# An antibody Fv against a bacterial nuclear transport factor 2 family protein

The starting design is an antibody Fv that sits over a short loop of its target, a bacterial protein of the nuclear transport factor 2 family (possibly just one domain of it). The light chain makes most of the contacts, reaching onto neighboring helices and strands. Everything said here about binding comes from computed structures, with nothing measured.

Target: MSKIEDDAACRDLAIRALRALDERDYDHVAASFDSDGIWERGGVELTGPAAVKGALEKRPPDLETRHITSNMTVDFTSNDLATVRYNLLAYAQTATQAYHLHAIFDATDQVLRDGECWRFSRRSVVASFATLG

Starting Fv: VH: DVQLQESGPSLVKPSQTLSLTCSVTGDSVTSRLWSWIRKFPGNRLEYMGFVDLSGDGFYNPSLKSRISITRDTSKNQYYLDLNSVTTEDTATYYCANHSLTYWGQGTLVTVSA VL: DIVLTQSPATLSVTPGNSVSLSCRASQSILSYLHWYQQKSHESPRLLIKYASTLESGIPSRFSGSGSGTDFTLSINSVETEDFGMYFCQQGFDPLRTFGGGTKLEIK

The predicted pose of the binder on its target:
């Protein structure tokens, strides 16, 4: 595949996983990870798809989220390894909290090639801006 | 290219501790999760456990009270310790990465009086 | 604890014929099912990853299918070099598990 096609696939992986998260398609989110993939969230590391799915299944049932990506770049370290970096705007709503911007994260996804597909080897976020409360 | 090599005794007496070393080349022992697997004489494979990126071990419940998996970053090695062995622990022992794509050649350990 | 049940335990086949090996998981593992071949005195060799993706260097007569709990490894036109043990392995839970194995032997 060309570098342009690989660039598009890496971006698509990140975007579709976030859409799946917002749609509560946790099987899709989990399936986006390599078997050893790590999702670092709030100082907790989730190792592998079972941990990812299990943690997501604990999200409050009234929580609605929209994750919006911006300023996305892809840097390849080899034909089979890339880093996707972006700003991630997380909007949230619950039964008791109206729709609001919850946080802006600096997001970093390390991705690796699996045949025609790409999978997360590591996802991490660092809060750049967050609402207090 | 990642390469793994098991080393340790080929014969251990019952009630002793089985201690094996896996030497890792081509990658840092701190960059991946690393596993131990064994194959019994009847061709059954058993996943024994792994050491994670923080150096914490996670173990098959059937072995939990007897097993320890640790690492030494300065030697780029990780280790298996299996306490209180019996003849039922006779097996070929393999080191491997956690995704089980890189394997050592295996080392036969016989537990016999 | 995720249990993988392989069947049959032994499969006798004449070279040139096709076979299928079964692996069933005790709970959904999505597509995190991998297939290994192990010949005498060798380490396990990865054949199929993520249920259906052929590992680089593995002959195209090998294929895999399934998702969730039921998985199949197929060998089209078995060759003499294919005889040996076959194991399924789940990569969904960090504590991996293997199936009991299927021995493929000459009829």
């Amino acid at each position: 595949m060309s570098k342009i096609e690989d660039d598009a696939a890496c971006r698509d992986l990140a975007i579709r996983a976030l859409r799946a998260l917002d749609e509560r398609d946790y099987d899709h989110v989990a399936a986006s990870f390599d078997s050893d993939g790590i999702w670092e969230r709030g100082g907790v590391e989730l190792t592998g798809p079972a941990a990812v799915k299990g943690a997501l299944e604990k999200r409050p049932p009234d929580l609605e989220t929209r994750h919006i990506t911006s300023n996305m770049t892809v840097d390849f370290t080899s034909n089979d390894l890339a880093t996707v970096r972006y700003n991630l705007l997380a909007y949230a709503q619950t039964a008791t909290q109206a729709y609001h911007l919850h946080a802006i994260f600096d997001a970093t996804d390390q991705v690796l090639r699996d045949g025609e597909c790409w999978r997360f080897s590591r996802r991490s976020v660092v809060a750049s801006f967050a609402t207090l409360g | 290219d990642v390469q793994l090599q098991e080393s340790g005794p080929s014969l251990v007496k019952p009630s002793q501790t089985l201690s094996l070393t896996c030497s890792v080349t081509g990658d840092s022992v701190t960059s991946r999760l690393w596993s131990w697997i064994r194959k019994f004489p009847g061709n059954r494979l058993e996943y024994m456990g792994f050491v994670d990126l923080s150096g914490d071990g996670f173990y098959n419940p059937s072995l939990k009270s007897r097993i320890s998996i640790t690492r030494d970053t300065s030697k780029n090695q990780y280790y298996l310790d299996l306490n209180s062995v019996t003849t039922e622990d006779t097996a070929t022992y393999y080191c491997a990465n956690h995704s089980l794509t890189y394997w050592g050649q295996g080392t036969l350990v016989t537990v016999s009086a | 604890d995720i249990v993988l049940t392989q069947s049959p335990a032994t499969l006798s086949v004449t070279p040139g014929n096709s076979v299928s090996l079964s692996c069933r998981a005790s709970q959904s593992i999505l597509s995190y099912l991998h297939w290994y071949q192990q010949k005498s005195h060798e380490s396990p060799r990865l054949l199929i990853k993520y249920a259906s993706t052929l590992e680089s260097g593995i002959p195209s007569r090998f294929s895999g299918s399934g998702s969730g709990t039921d998985f199949t490894l197929s060998i089209n036109s078995v060759e003499t070099e294919d005889f040996g043990m076959y194991f399924c392995q789940q990569g969904f839970d960090p504590l991996r598990t293997f199936g009991g194995g299927t021995k493929l032997e000459i009829k």

Binder residues carry H: or L: for the heavy or light chain and are numbered sequentially along each, rather than by an antibody scheme. Unprefixed residues belong to the target.

The target loop runs from Phe33 to Asp36. L:Tyr50, L:His34 and L:Gly91 hydrogen bond to Asp34 or Ser35, while H:His98, H:Ser99 and L:Arg96 surround Asp36. On one side, CDR-L1 and CDR-L3 meet the helices carrying Ala31 and Pro49. On the other, L:Lys49 forms a salt bridge with Asp114. Each candidate is compared with the baseline, meaning the best design so far.

## CDR-L3 and the heavy chain

The first candidate changes L:phenylalanine 92 to tyrosine. The phenylalanine packs against Pro49 and Ala50, and its backbone hydrogen bonds to that of Ala50. The mutation is predicted to render the binder far less potent than the baseline. No reliable pose emerges, so one can only infer that the site accommodates an added hydroxyl poorly.

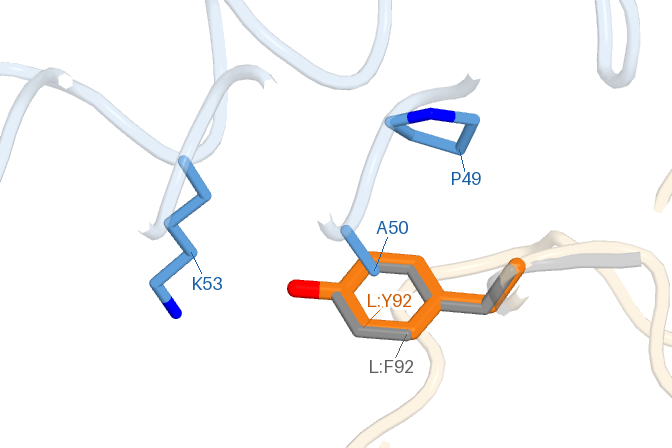
L:phenylalanine 92 to tyrosine beside Pro49, Ala50 and Lys53, with the old side chain gray, the new one orange and target residues blue. Throughout, dashed lines are the polar contacts of just the one model drawn; some don't hold up in repeat predictions, and the text doesn't count them.

Next door is L:glycine 91 to arginine. The glycine hydrogen bonds to Ser35 through its backbone. In the prediction, this mutation seems to diminish affinity, and the Fv has no convincing placement. A backbone this close to the target probably leaves little room for a side chain.

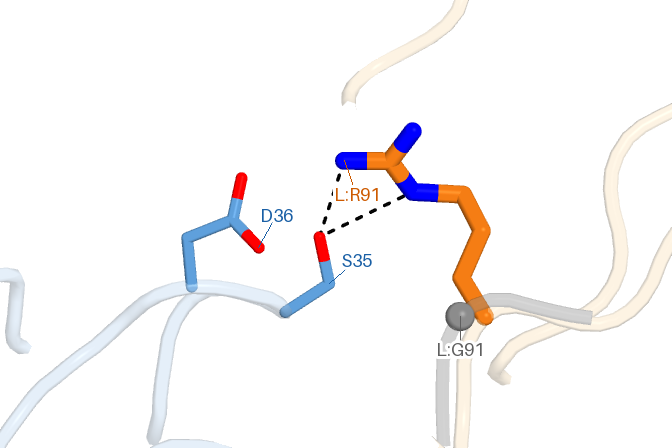
L:glycine 91 to arginine, with Ser35 and Asp36.

Mutating L:phenylalanine 92 to leucine replaces the ring on Pro49 and Ala50 with a smaller hydrophobic group. There is reason to expect much weaker binding. The pose is uncertain, which suggests that hydrophobicity alone is insufficient here.

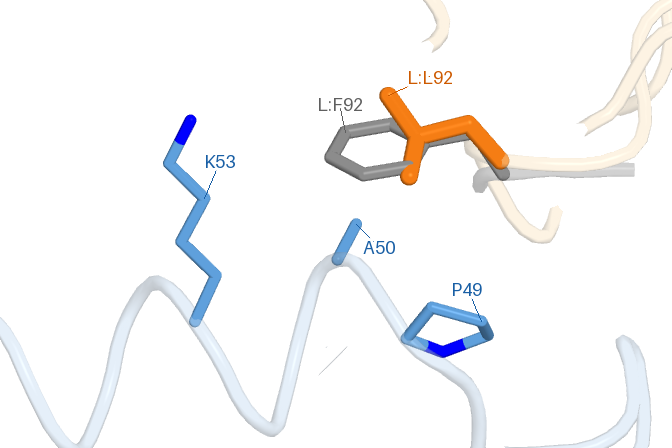
L:phenylalanine 92 to leucine, with Pro49, Ala50 and Lys53.

In CDR-H3, H:serine 99 to threonine alters a residue whose backbone hydrogen bonds to Asp36. The model suggests this may leave the binder about as potent as the baseline. Threonine packs against Asp36 in place of that bond, apparently an even trade, and serine stays.

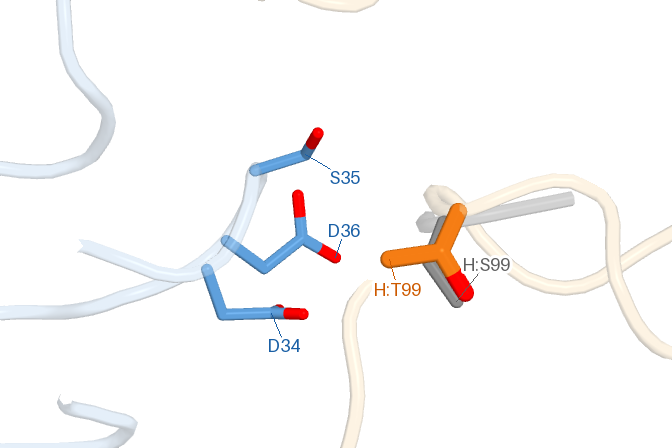
H:serine 99 to threonine, with Asp34, Ser35 and Asp36.

With L:phenylalanine 92 to valine, a short, branched side chain takes over from the ring against Pro49 and Ala50. This seems to diminish predicted affinity sharply, leaving no dependable pose. Taken with tyrosine and leucine, it points to a need for phenylalanine's particular shape, plausibly because a flat, nonpolar ring stacks well on proline.

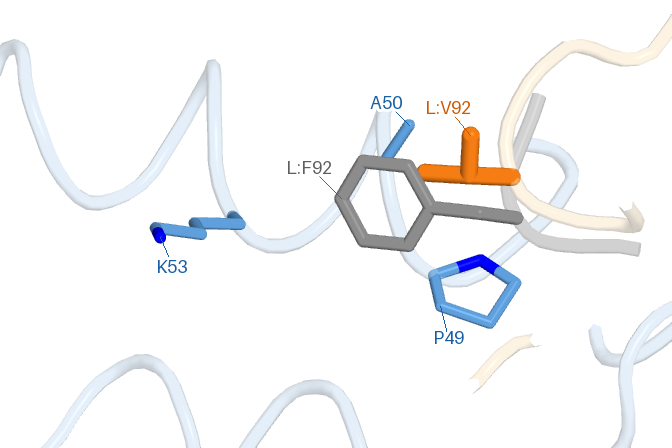
L:phenylalanine 92 to valine, with Pro49, Ala50 and Lys53.

The mutation H:aspartate 52 to threonine lies in CDR-H2, where the aspartate makes no consistent contact with the target. Binding is expected to be much weaker, and the model cannot settle on a pose. The contacts do not explain this result.

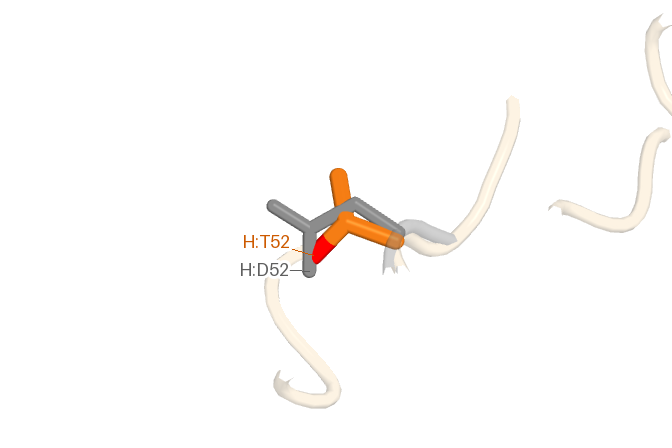
H:aspartate 52 to threonine, overlaid on the baseline pose, with no target residue near enough to draw.

Changing L:glycine 91 to aspartate puts an acid where the backbone bonds to Ser35. By the prediction, this may make the binder far less potent than the baseline, with no trustworthy pose. Since both charges fare poorly, crowding or a need for glycine's backbone flexibility is the likelier shared cause.

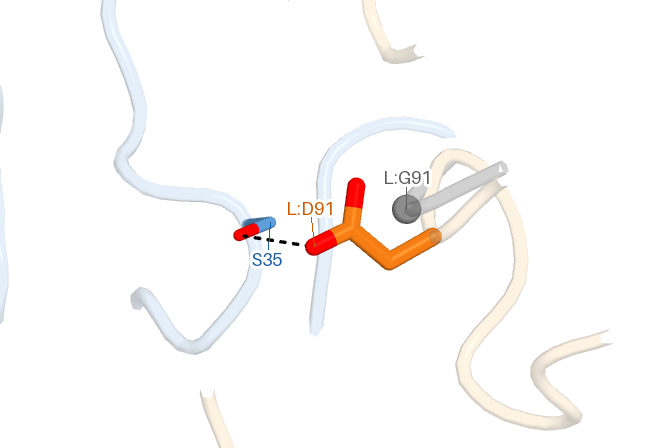
L:glycine 91 to aspartate, with Ser35.

Another candidate takes H:histidine 98 to phenylalanine. The histidine both packs against Asp36 and hydrogen bonds to it. Modelled affinity seems to fall steeply, and the complex has no well-defined arrangement. Phenylalanine keeps a ring but cannot donate a side-chain hydrogen bond, so it likely leaves the carboxylate short of a partner.

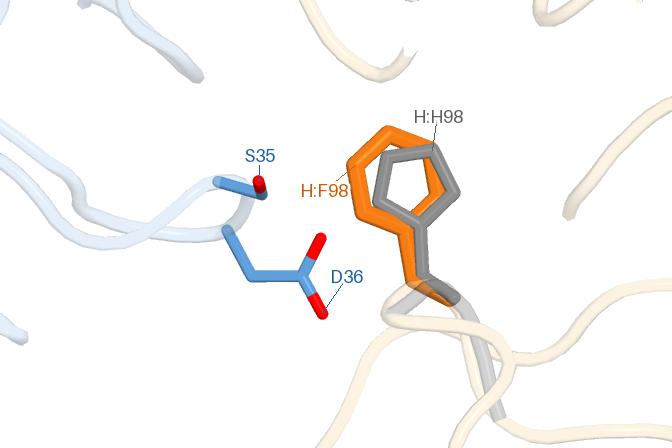
H:histidine 98 to phenylalanine, overlaid on the baseline pose, with Ser35 and Asp36.

## CDR-L1 and CDR-L2 along the helix and strands

In CDR-L1, L:tyrosine 32 to phenylalanine removes a hydroxyl. The tyrosine hydrogen bonds to the backbones of Ala30, Ala31 and Phe33, and packs against Ala31, Ser35 and Pro49. There is reason to expect that this mutation makes binding stronger, and it joins the baseline.

The phenylalanine gives up the hydrogen bonds but packs against all five of those residues. Burying a hydroxyl means stripping away its water, and the bonds here may not repay that cost. A plain ring probably fits this largely nonpolar hollow better.

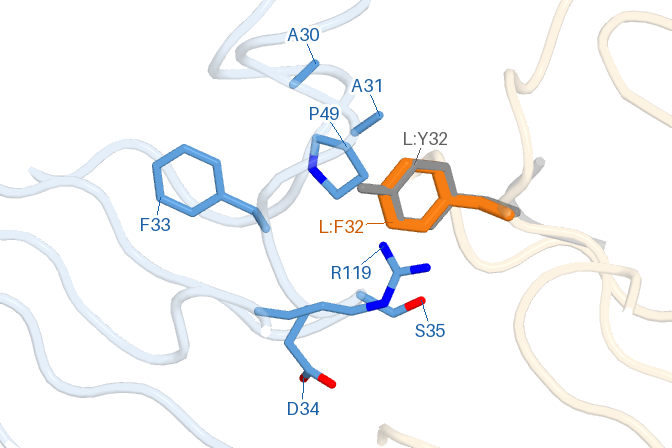
L:tyrosine 32 to phenylalanine, with Ala30, Ala31, Phe33, Ser35 and Pro49 among the surrounding target residues.

On that baseline comes L:threonine 53 to glutamine, in CDR-L2, where the threonine packs against the strand residue Asp114. The prediction is that it may render the binder less potent. Glutamine only grazes Asp114, Gly115, Cys117 and Arg119, although L:Lys49 gains packing against Asp114. The longer, more flexible side chain appears to exchange one close contact for several loose ones.

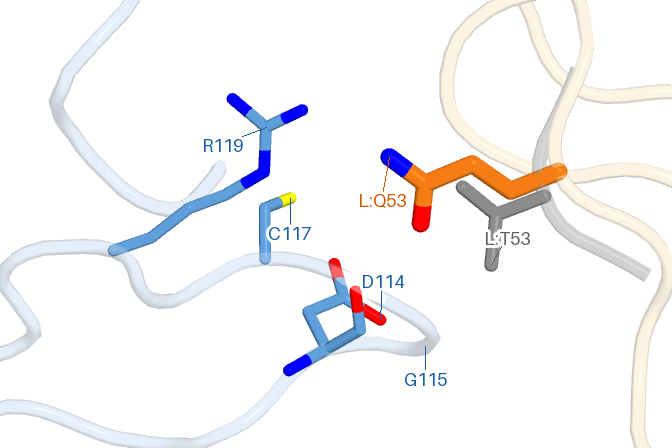
L:threonine 53 to glutamine, with Asp114, Gly115, Cys117 and Arg119.

The mutation L:serine 31 to tryptophan enlarges a residue that just brushes Arg119. It seems to diminish computed affinity greatly, and no credible pose is found. A faint contact need not mean spare room, and the indole may simply be too bulky.

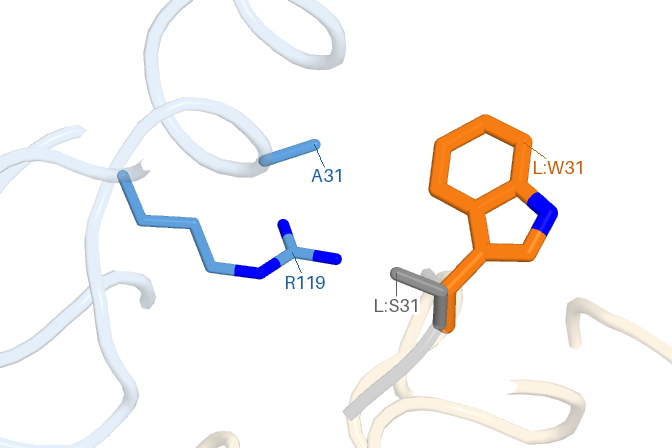
L:serine 31 to tryptophan, with Ala31 and Arg119.

Going from L:threonine 53 to serine trims a methyl group from the residue resting on Asp114. Binding is expected to be neither appreciably stronger nor weaker, so threonine stays. Serine hydrogen bonds to Asp114, suggesting that either short hydroxyl side chain can serve this carboxylate.

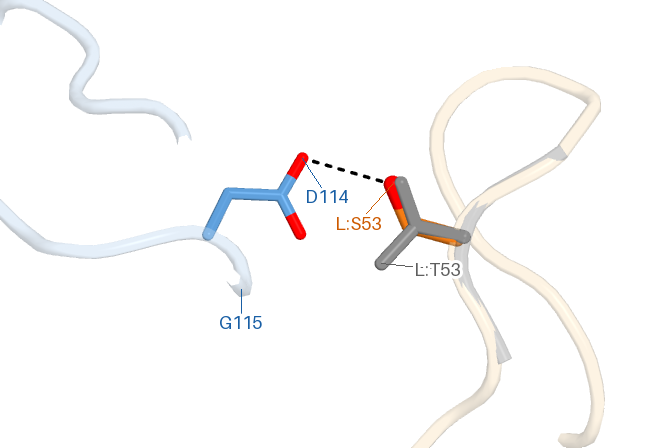
L:threonine 53 to serine, with Asp114 and Gly115.

At the target helix, L:leucine 30 to tryptophan replaces a side chain that packs against Asp27. The calculation suggests a binder far less potent than the baseline. With no firm pose to inspect, a reasonable guess is that the large ring crowds the helix.

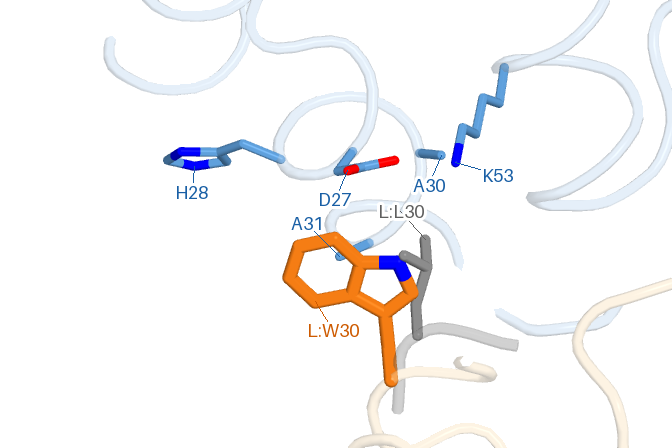
L:leucine 30 to tryptophan, with Asp27, His28, Ala30, Ala31 and Lys53.

The alternative L:leucine 30 to arginine puts a positive charge where leucine meets Asp27. This seems to reduce predicted affinity severely. The pose is unresolved, so there is no evidence of a salt bridge. Together with tryptophan, the result implies that compact, nonpolar packing matters more here than matching a nearby charge.

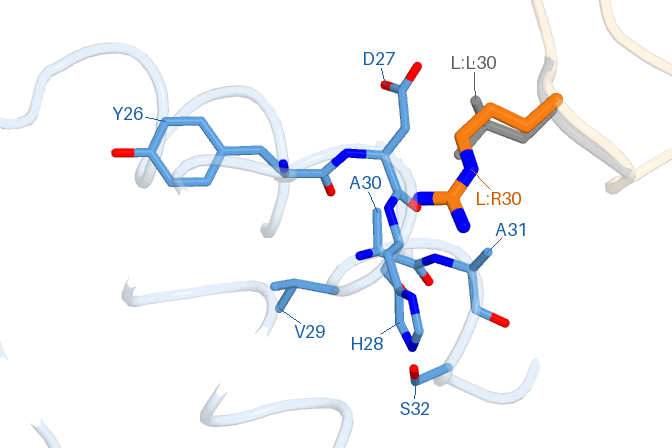
L:leucine 30 to arginine, overlaid on the baseline pose, with target residues Tyr26 through Ser32.

With L:serine 31 to aspartate, the small residue skimming Arg119 becomes an acid. There is reason to expect stronger binding, and the mutation is carried forward. Aspartate forms a salt bridge with Arg119, probably succeeding because it supplies the complementary charge with little added bulk.

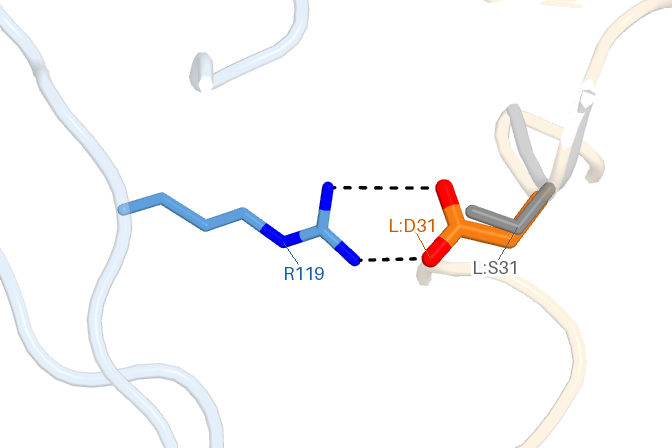
L:serine 31 to aspartate, with Arg119.

## The assembled interface

The best design combines L:tyrosine 32 to phenylalanine with L:serine 31 to aspartate. It is predicted to bind far better than the starting Fv, and its interface is modelled with confidence.

Final Fv: VH: DVQLQESGPSLVKPSQTLSLTCSVTGDSVTSRLWSWIRKFPGNRLEYMGFVDLSGDGFYNPSLKSRISITRDTSKNQYYLDLNSVTTEDTATYYCANHSLTYWGQGTLVTVSA VL: DIVLTQSPATLSVTPGNSVSLSCRASQSILDFLHWYQQKSHESPRLLIKYASTLESGIPSRFSGSGSGTDFTLSINSVETEDFGMYFCQQGFDPLRTFGGGTKLEIK

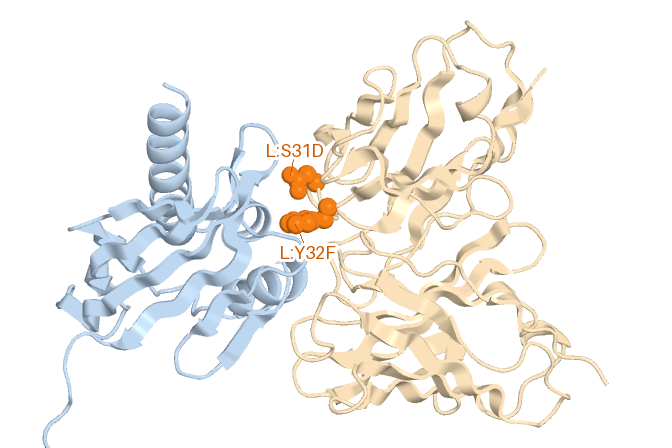
The whole final complex, with the target pale blue, the binder pale orange and the side chains that differ from the start as orange spheres.

## What this target wants from a binder

Around the target loop, the predictions favor polar partners and a close backbone approach. Asp36 takes a hydrogen bond from H:His98 and a salt bridge from L:Arg96, while Ser35 bonds to L:His34, L:Tyr50 and the backbone of L:Gly91. L:Tyr50 also bonds to Asp34. Of these positions, only H:98 and L:91 are tested, and both do best unchanged.

Against the helices, they favor well-fitted nonpolar side chains: L:Leu30 on Asp27, Ala30 and Ala31, L:Phe32 between Ala31 and Pro49, and L:Phe92 on Pro49 and Ala50. At the strands, they favor short polar ones, with L:Asp31 facing Arg119 and threonine or serine at L:53 facing Asp114.

The same predictions argue against tyrosine at either phenylalanine position, smaller aliphatic residues at L:92, charged side chains at L:91, bulk at L:30 or L:31, and glutamine at L:53. They also favor keeping H:Asp52, even though it has no steady contact with the target.